# Reading a minibinder's interface with LptC

A tyrosine flanked by aliphatic residues stands out along a strand of the target, Bacteroidota LptC, the periplasmic protein of the LPS export ABC transporter. All structures and binding effects here are computed; none of these binders has been made or assayed.

Target sequence: MNSKLRNTILLILYSMMVFACENSITVVKEITREDTLAAVTANDIVYIRSDSGHVFMRLEAPYMLKVAGTDPSIEFPQGFEAMFYDSLQQPASRIKASYGISYENTQLMIARNNVEVENYTTKELLNTETLFWNQKTKQIYTKAFVKITSPDKIIYGDSLNAAEDFSSRSIHNIRATIEIDEDKEDL

Starting 94-residue minibinder: NDDEEEYIRAPPMSVYLAISDASAEELKERVEELVEAFLEENPGSIEVYGVEIEPGVVILRMRVFLPIGDALWDFVDEIFEASEEIIEEEEEAQ

A model of the two together, with the target as the first chain:
């Protein structure tokens, strides 16, 4: 075995031993990027947001990862569920997904995998695989397939854009609309 | 009254701060000061298990009484800032 091959094998073996050791430093190294070297982990969180003593958002997640940096982020790798409340403290909307991430400086929130959004005012349920919320532009959108179920119909489409307060929305390339007959009951 | 009142859940939270070994004690002391100040303003909101030094990192380990709000995130941001300040001082001293 020539010395260059032996030295390469020894280097590989050495790196395997180093790789096996460090929980805490590994967490920091794996999640910090750029100029930030700090992170927070939490389990089973319940987070509330309030304005003038009024809760407007409650979020639950089994695992949270917050990373400092040039664009700080909060990630929910095991999913989340969030409830939003109106000015009368009544549930207004709910979002649930198997994954979420929020970027502080770009003000972008992304929900992925089994996304459900329920609007309690219109009684609509949105199902999709990816949903974006750009807080700078105040737009909620997806380019993924969407299903919207309402009391009187089900709409399928290729994409969705909406204002964040749902005052307007558009669904592109509607593939099907299935009307639900409110007066018809199966006896 | 019913003695089966729901207990407040207090899940674990950990703050990891990468730092040189030479500055780790300074950062630990600064984090301990921030913890004390936070608890004075927010009594009963967290329970700190400790501020630990490991090679290349300082770790604040605590449990947090739910629900958490903006005060806890402001506290975390102060800790992040303290870490950054110490790192900057090291870089300037070189």
């Amino acid at each position: 075995m020539n010395s260059k091959l032996r030295n390469t094998i020894l280097l590989i073996l050495y790196s395997m031993m180093v790789f096996a050791c460090e929980n805490s430093i590994t967490v920091v190294k794996e999640i910090t990027r750029e100029d930030t070297l700090a992170a927070v982990t939490a389990n089973d969180i319940v987070y509330i947001r309030s304005d003038s003593g009024h809760v407007f958002m409650r979020l639950e997640a089994p695992y949270m990862l917050k990373v400092a940096g040039t664009d700080p982020s909060i990630e929910f790798p095991q999913g989340f569920e969030a409830m939003f409340y109106d000015s009368l403290q009544q549930p207004a909307s709910r979002i649930k997904a198997s994954y979420g991430i929020s970027y502080e400086n770009t003000q972008l929130m992304i929900a992925r995998n089994n996304v459900e959004v329920e609007n309690y005012t219109t009684k609509e349920l949105l199902n999709t695989e990816t949903l974006f919320w750009n807080q700078k532009t105040k737009q909620i959108y997806t380019k993924a397939f969407v299903k919207i179920t309402s009391p009187d119909k089900i709409i399928y489409g290729d994409s969705l854009n909406a204002a964040e307060d749902f005052s307007s929305r558009s669904i592109h390339n509607i593939r099907a609309t299935i009307e639900i007959d409110e007066d018809k009951e199966d006896l | 009254n019913d003695d089966e009142e729901e207990y407040i859940r207090a899940p674990p939270m950990s703050v990891y701060l990468a730092i040189s070994d030479a500055s780790a004690e300074e950062l630990k002391e600064r984090v301990e000061e921030l913890v004390e100040a936070f608890l004075e303003e927010n009594p009963g909101s967290i329970e700190v298990y400790g501020v630990e030094i490991e090679p290349g990192v300082v770790i604040l380990r605590m449990r947090v009484f739910l629900p958490i709000g903006d005060a806890l995130w402001d506290f975390v941001d102060e800790i992040f800032e303290a870490s950054e300040e110490i790192i900057e001082e090291e870089e300037e001293a070189q």

That tyrosine is target Y47. Residues belong to the binder unless marked as the target's. Each variant is compared with the template, the best design so far.

## The second helix and its approach

What happens with R61Y in strand 4 plus F80Y and I87F in helix 2?

Result: A large predicted loss. In the template, F80 rests against target A38, A39, V40 and A68, I87 meets target L37, and R61 grazes target S24. Burying a hydroxyl at 80 may be costly, but the variant cannot be placed reliably and no change is isolated.

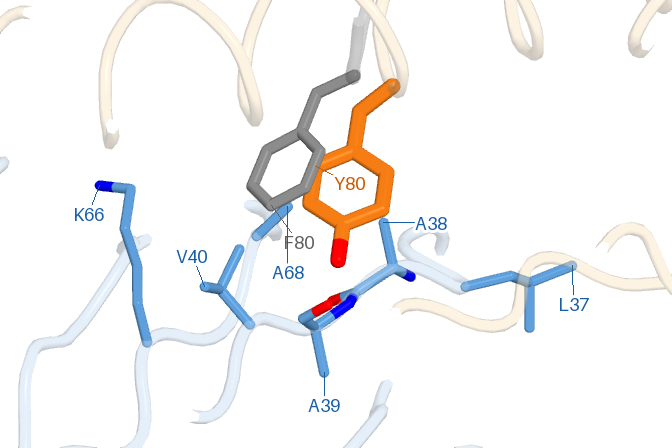
F80Y overlaid on the template's pose, with the old side chain gray, the new orange, and target residues including A38, V40 and A68 blue. Dashes in these pictures mark polar contacts in a single prediction; some don't hold up in repeat predictions, and the text doesn't count them.

How does L66R, in strand 4, fare?

Result: Predicted binding is weaker. Leucine lies against target I45 and V46, whereas arginine finds no lasting partner, suggesting that charge suits this nonpolar patch poorly. D70 also loses its hydrogen bond to target Y47.

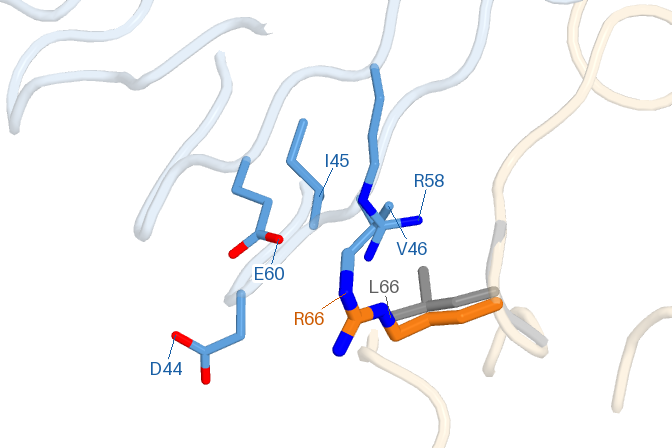
L66R beside target I45, V46 and R58.

What does the loop change I68D do?

Result: Predicted binding is about level, and the starting design remains the template. Backbone hydrogen bonds to target V46 and I48 disappear, along with packing against target Y47. The binder shifts, perhaps compensating as D3 pairs with target S52 and E4 forms a salt bridge with target R49.

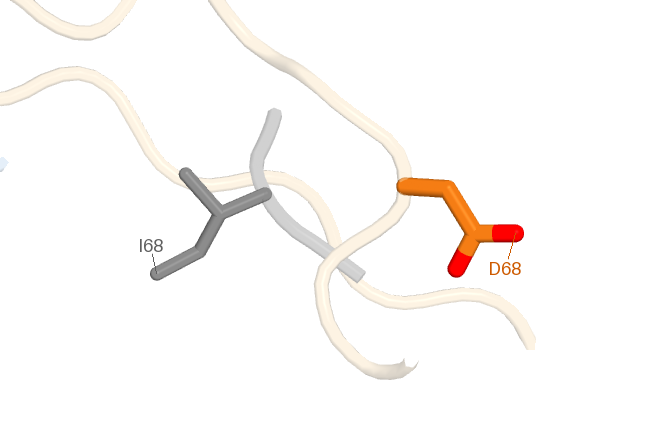
I68D, with the old binder overlaid on the new pose.

## The paired strands and their neighbors

What follows from P12D in strand 2?

Result: A predicted gain, making this the template. Aspartate keeps proline's backbone hydrogen bond to target N43 and adds another bond to that residue. The binder also shifts: L66 and P67 leave target V46, while D3 and E4 reach target S52 and R49. I68D produces a similar shift without benefit, so the added bond may matter.

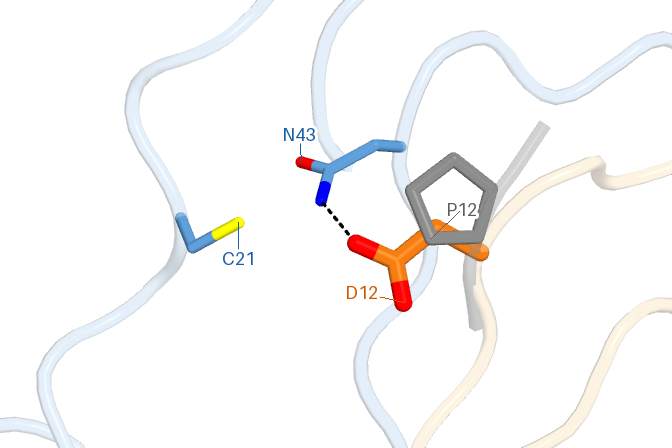
P12D near target N43 and C21.

How do R9K in strand 1, Y16Q in strand 2 and I87Q in helix 2 combine?

Result: Little predicted difference. Positions 9 and 16 keep their backbone bonds to target V46 and A39, which may explain the tolerance. Q16 trades the ring's contacts with target S24, V27 and T41 for target I31, while Q87 only brushes target L37.

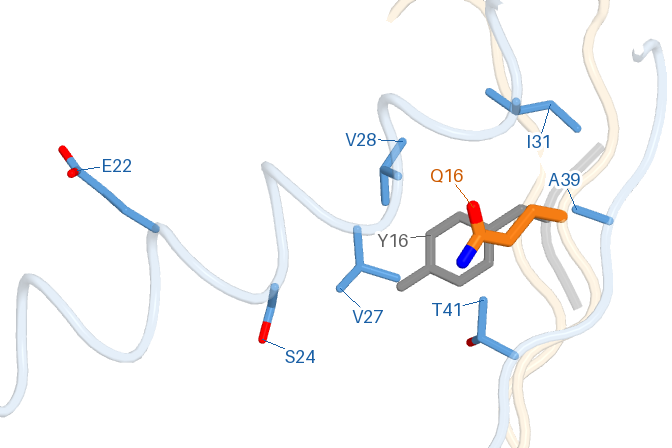
Y16Q among target S24, V27, I31 and T41.

What about D3G and E5K near the N-terminus, with G69A in helix 2?

Result: Predicted binding is stronger, and all three changes enter the template. G3 and K5 retain backbone bonds to target S52 and S50, and A69 just reaches target Y47. E6 takes over the salt bridge to target R49 from E4, which now meets target F56 and K138. Less negative charge near target D51 may help, though no single change can be credited.

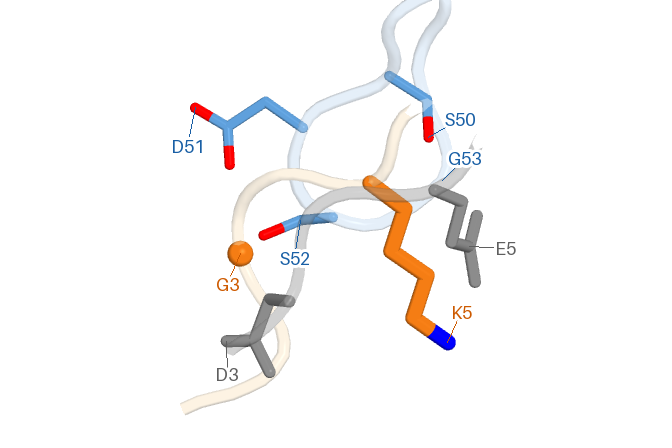
D3G and E5K alongside target S50, D51 and S52.

How does V15I affect strand 2?

Result: Predicted binding holds steady. Both β-branched side chains sit against target V40, and the extra carbon finds no new partner.

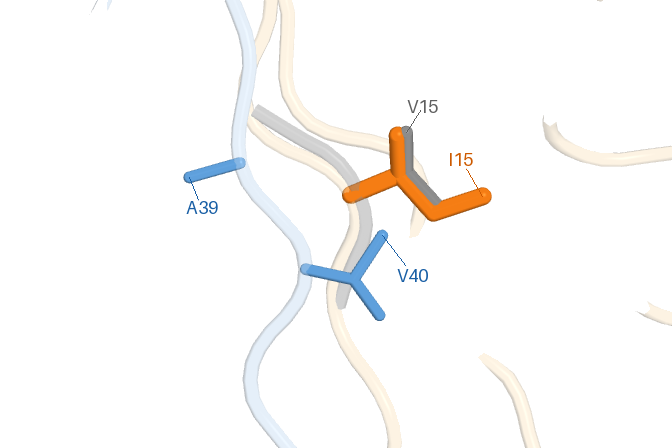
V15I next to target A39 and V40.

And its neighbor, S14D?

Result: No appreciable predicted change. Either residue bonds to target T41 through the backbone, which probably makes the side chain secondary.

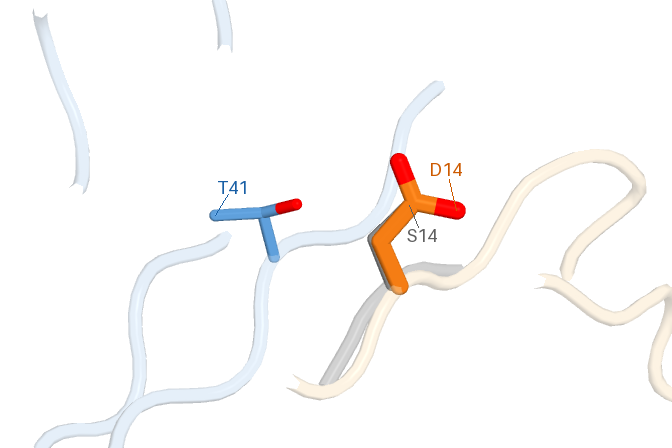
S14D opposite target T41.

What comes of A10G in strand 1 with Y16A and L17E in strand 2?

Result: Predicted binding is much weaker, with no dependable pose. In the template, A10 touches target I45, Y16 covers target S24, V27 and T41, and L17 skims target L37 and A38. Lost packing, a more flexible strand and charge beside nonpolar residues could each contribute.

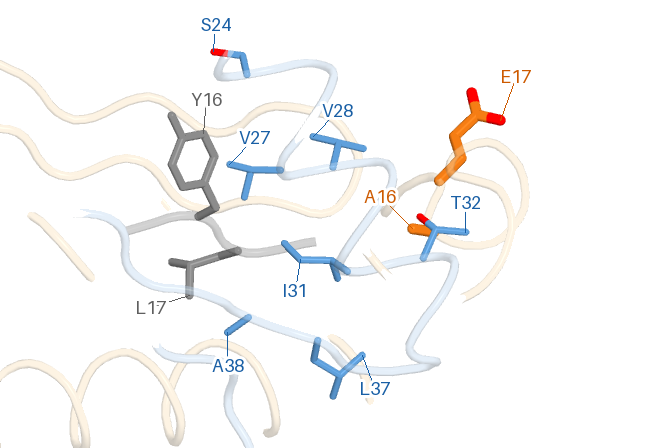
Y16A and L17E overlaid on the template's pose, near target S24, V27, L37 and A38.

## Beside the target's helix and along its strand

What is the effect of E54R in strand 3?

Result: Neither a predicted gain nor a loss. Glutamate only grazes target S24 in this template, and arginine makes no persistent contact, so the position seems peripheral.

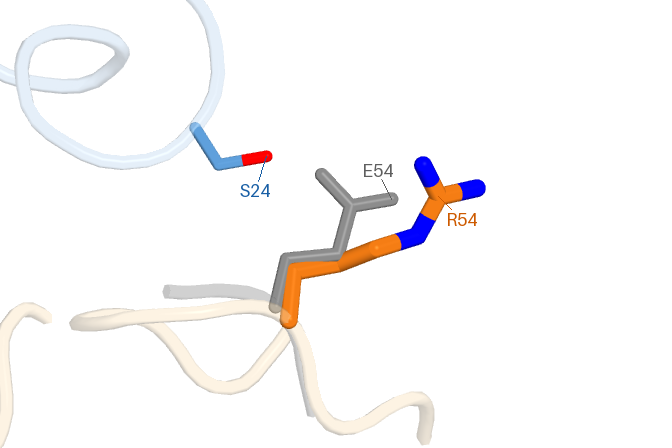
E54R near target S24.

How do the strand changes K5T, R9I and M13W fare together?

Result: Predicted binding stays similar. Backbone bonds to target S50 and V46 persist. Tryptophan keeps methionine's contacts with target V40 and A42 and extends to target I45 and M64. The contacts do not explain why this broader packing brings no net benefit.

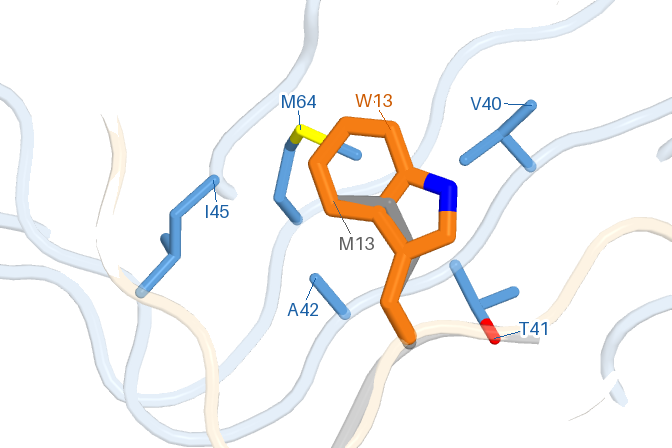
M13W, with the old binder overlaid on the new pose, among target V40, A42, I45 and M64.

What does E6D do in strand 1?

Result: The prediction hardly moves. The shorter acid keeps the salt bridge to target R49 and adds a hydrogen bond to target Y47, possibly offset by E4 losing target F56 and K138.

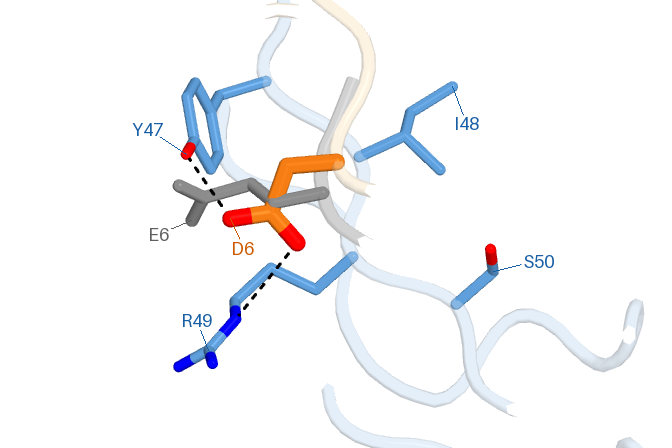
E6D beside target Y47 and R49.

What if K5E restores the original glutamate?

Result: Predicted binding is essentially unchanged. The backbone bond to target S50 survives with either charge, suggesting that lysine alone does not account for the earlier predicted gain.

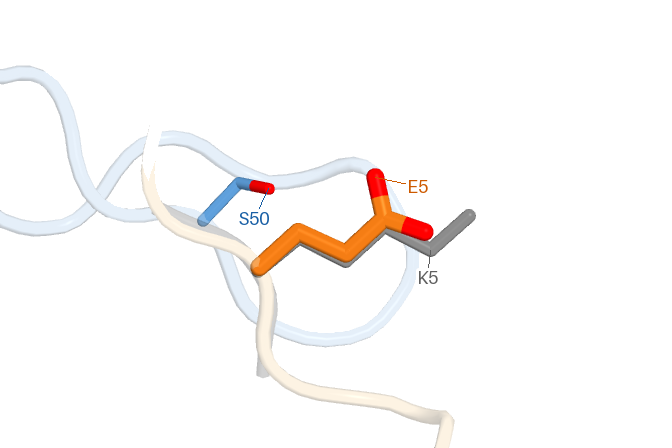
K5E opposite target S50.

How does G3S play out in the N-terminal loop?

Result: A predicted tie. Serine preserves the backbone bond to target S52 and adds a hydrogen bond to target D51, which may merely replace one to water.

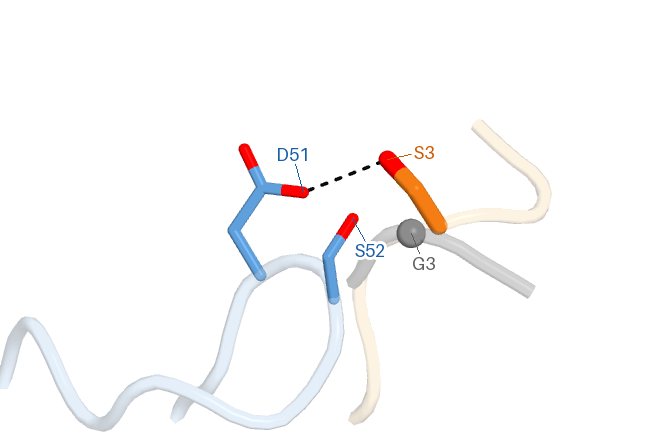
G3S by target D51 and S52.

What about V57F in strand 4?

Result: Predicted binding is comparable. Like valine, the larger ring leans on V28 of the target's helix, and it picks up no other partner.

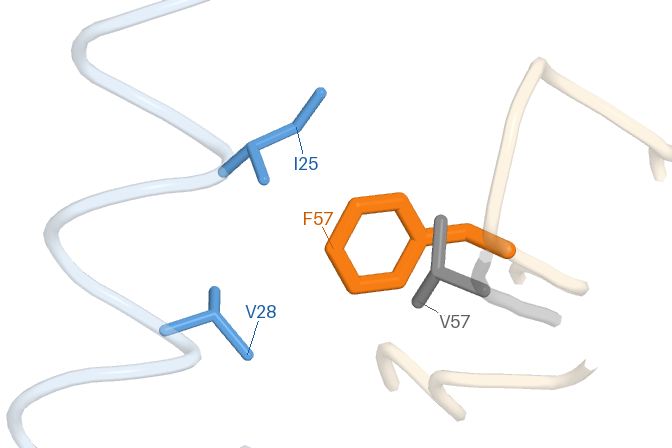
V57F facing target I25 and V28.

## The first strand and its flanking loops

What follows from Y7R and R9E in strand 1 with M13N in strand 2?

Result: The predicted loss is large, and the variant's placement is uncertain. In the template, Y7 and R9 pair with the backbone of target I48 and V46, while M13 covers target V40 and A42. Since other variants tolerate lysine or isoleucine at 9, the polar residue at 13 is a plausible cause, though neither new charge can be excluded.

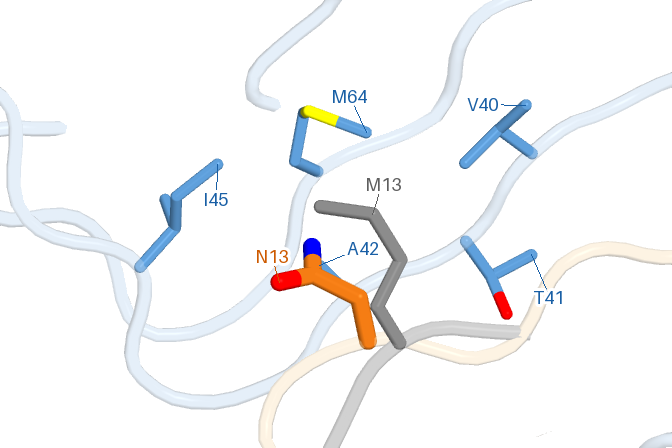
M13N overlaid on the template's pose, near target V40, A42 and I45.

What happens with the loop changes G3R and P11A plus A69T in helix 2?

Result: Much weaker predicted binding. Position 3 loses its backbone bond to target S52, and A11 only brushes target D44, where proline rested. The binder shifts, bringing T69 against target I48 and L66 and P67 back to target V46, while E4 leaves target D51 and F56. Loosened N-terminal pairing may be responsible, but the changes cannot be separated.

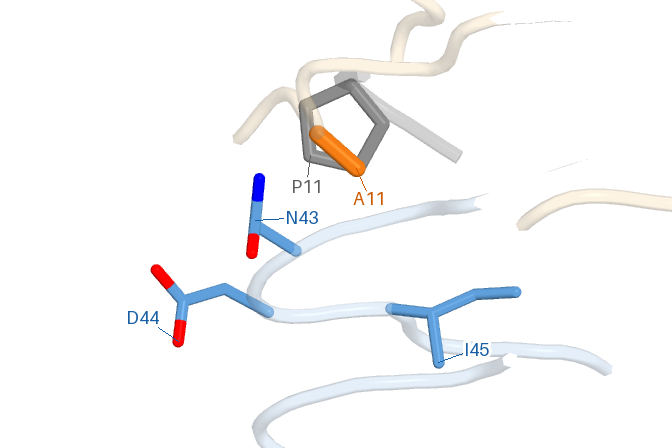
P11A beside target N43, D44 and I45.

## The whole interface

The best design carries D3G, E5K, P12D and G69A, a large predicted gain over the start.

Final sequence: NDGEKEYIRAPDMSVYLAISDASAEELKERVEELVEAFLEENPGSIEVYGVEIEPGVVILRMRVFLPIADALWDFVDEIFEASEEIIEEEEEAQ

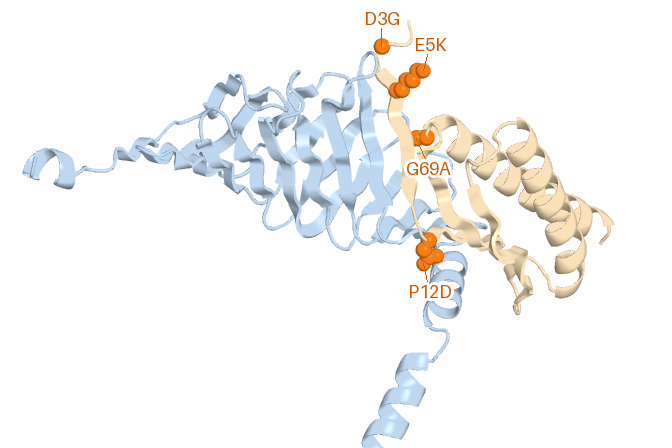
The final complex, with the target pale blue, the binder pale orange and side chains that differ from the start as orange spheres.

The predictions favor extended backbone pairing, from binder positions 3, 5, 7, 9, 12, 14, 16 and 18 to the target stretch between L37 and S52. They favor aspartate at 12 for target N43, a small residue at 3, and an acid at 6 for target R49.

Nonpolar side chains complete the modelled interface: methionine or tryptophan at 13, valine or isoleucine at 15, and F80 gather around target V40, while I8 and W73 meet target Y47.

Avoid arginine at 66 where that position faces target I45 and V46. Combined changes also suggest caution with added polarity at 13, 17 or 80, with trimming both 10 and 16, and with arginine at 3. Extra bulk at 15 or 57 brings no predicted gain.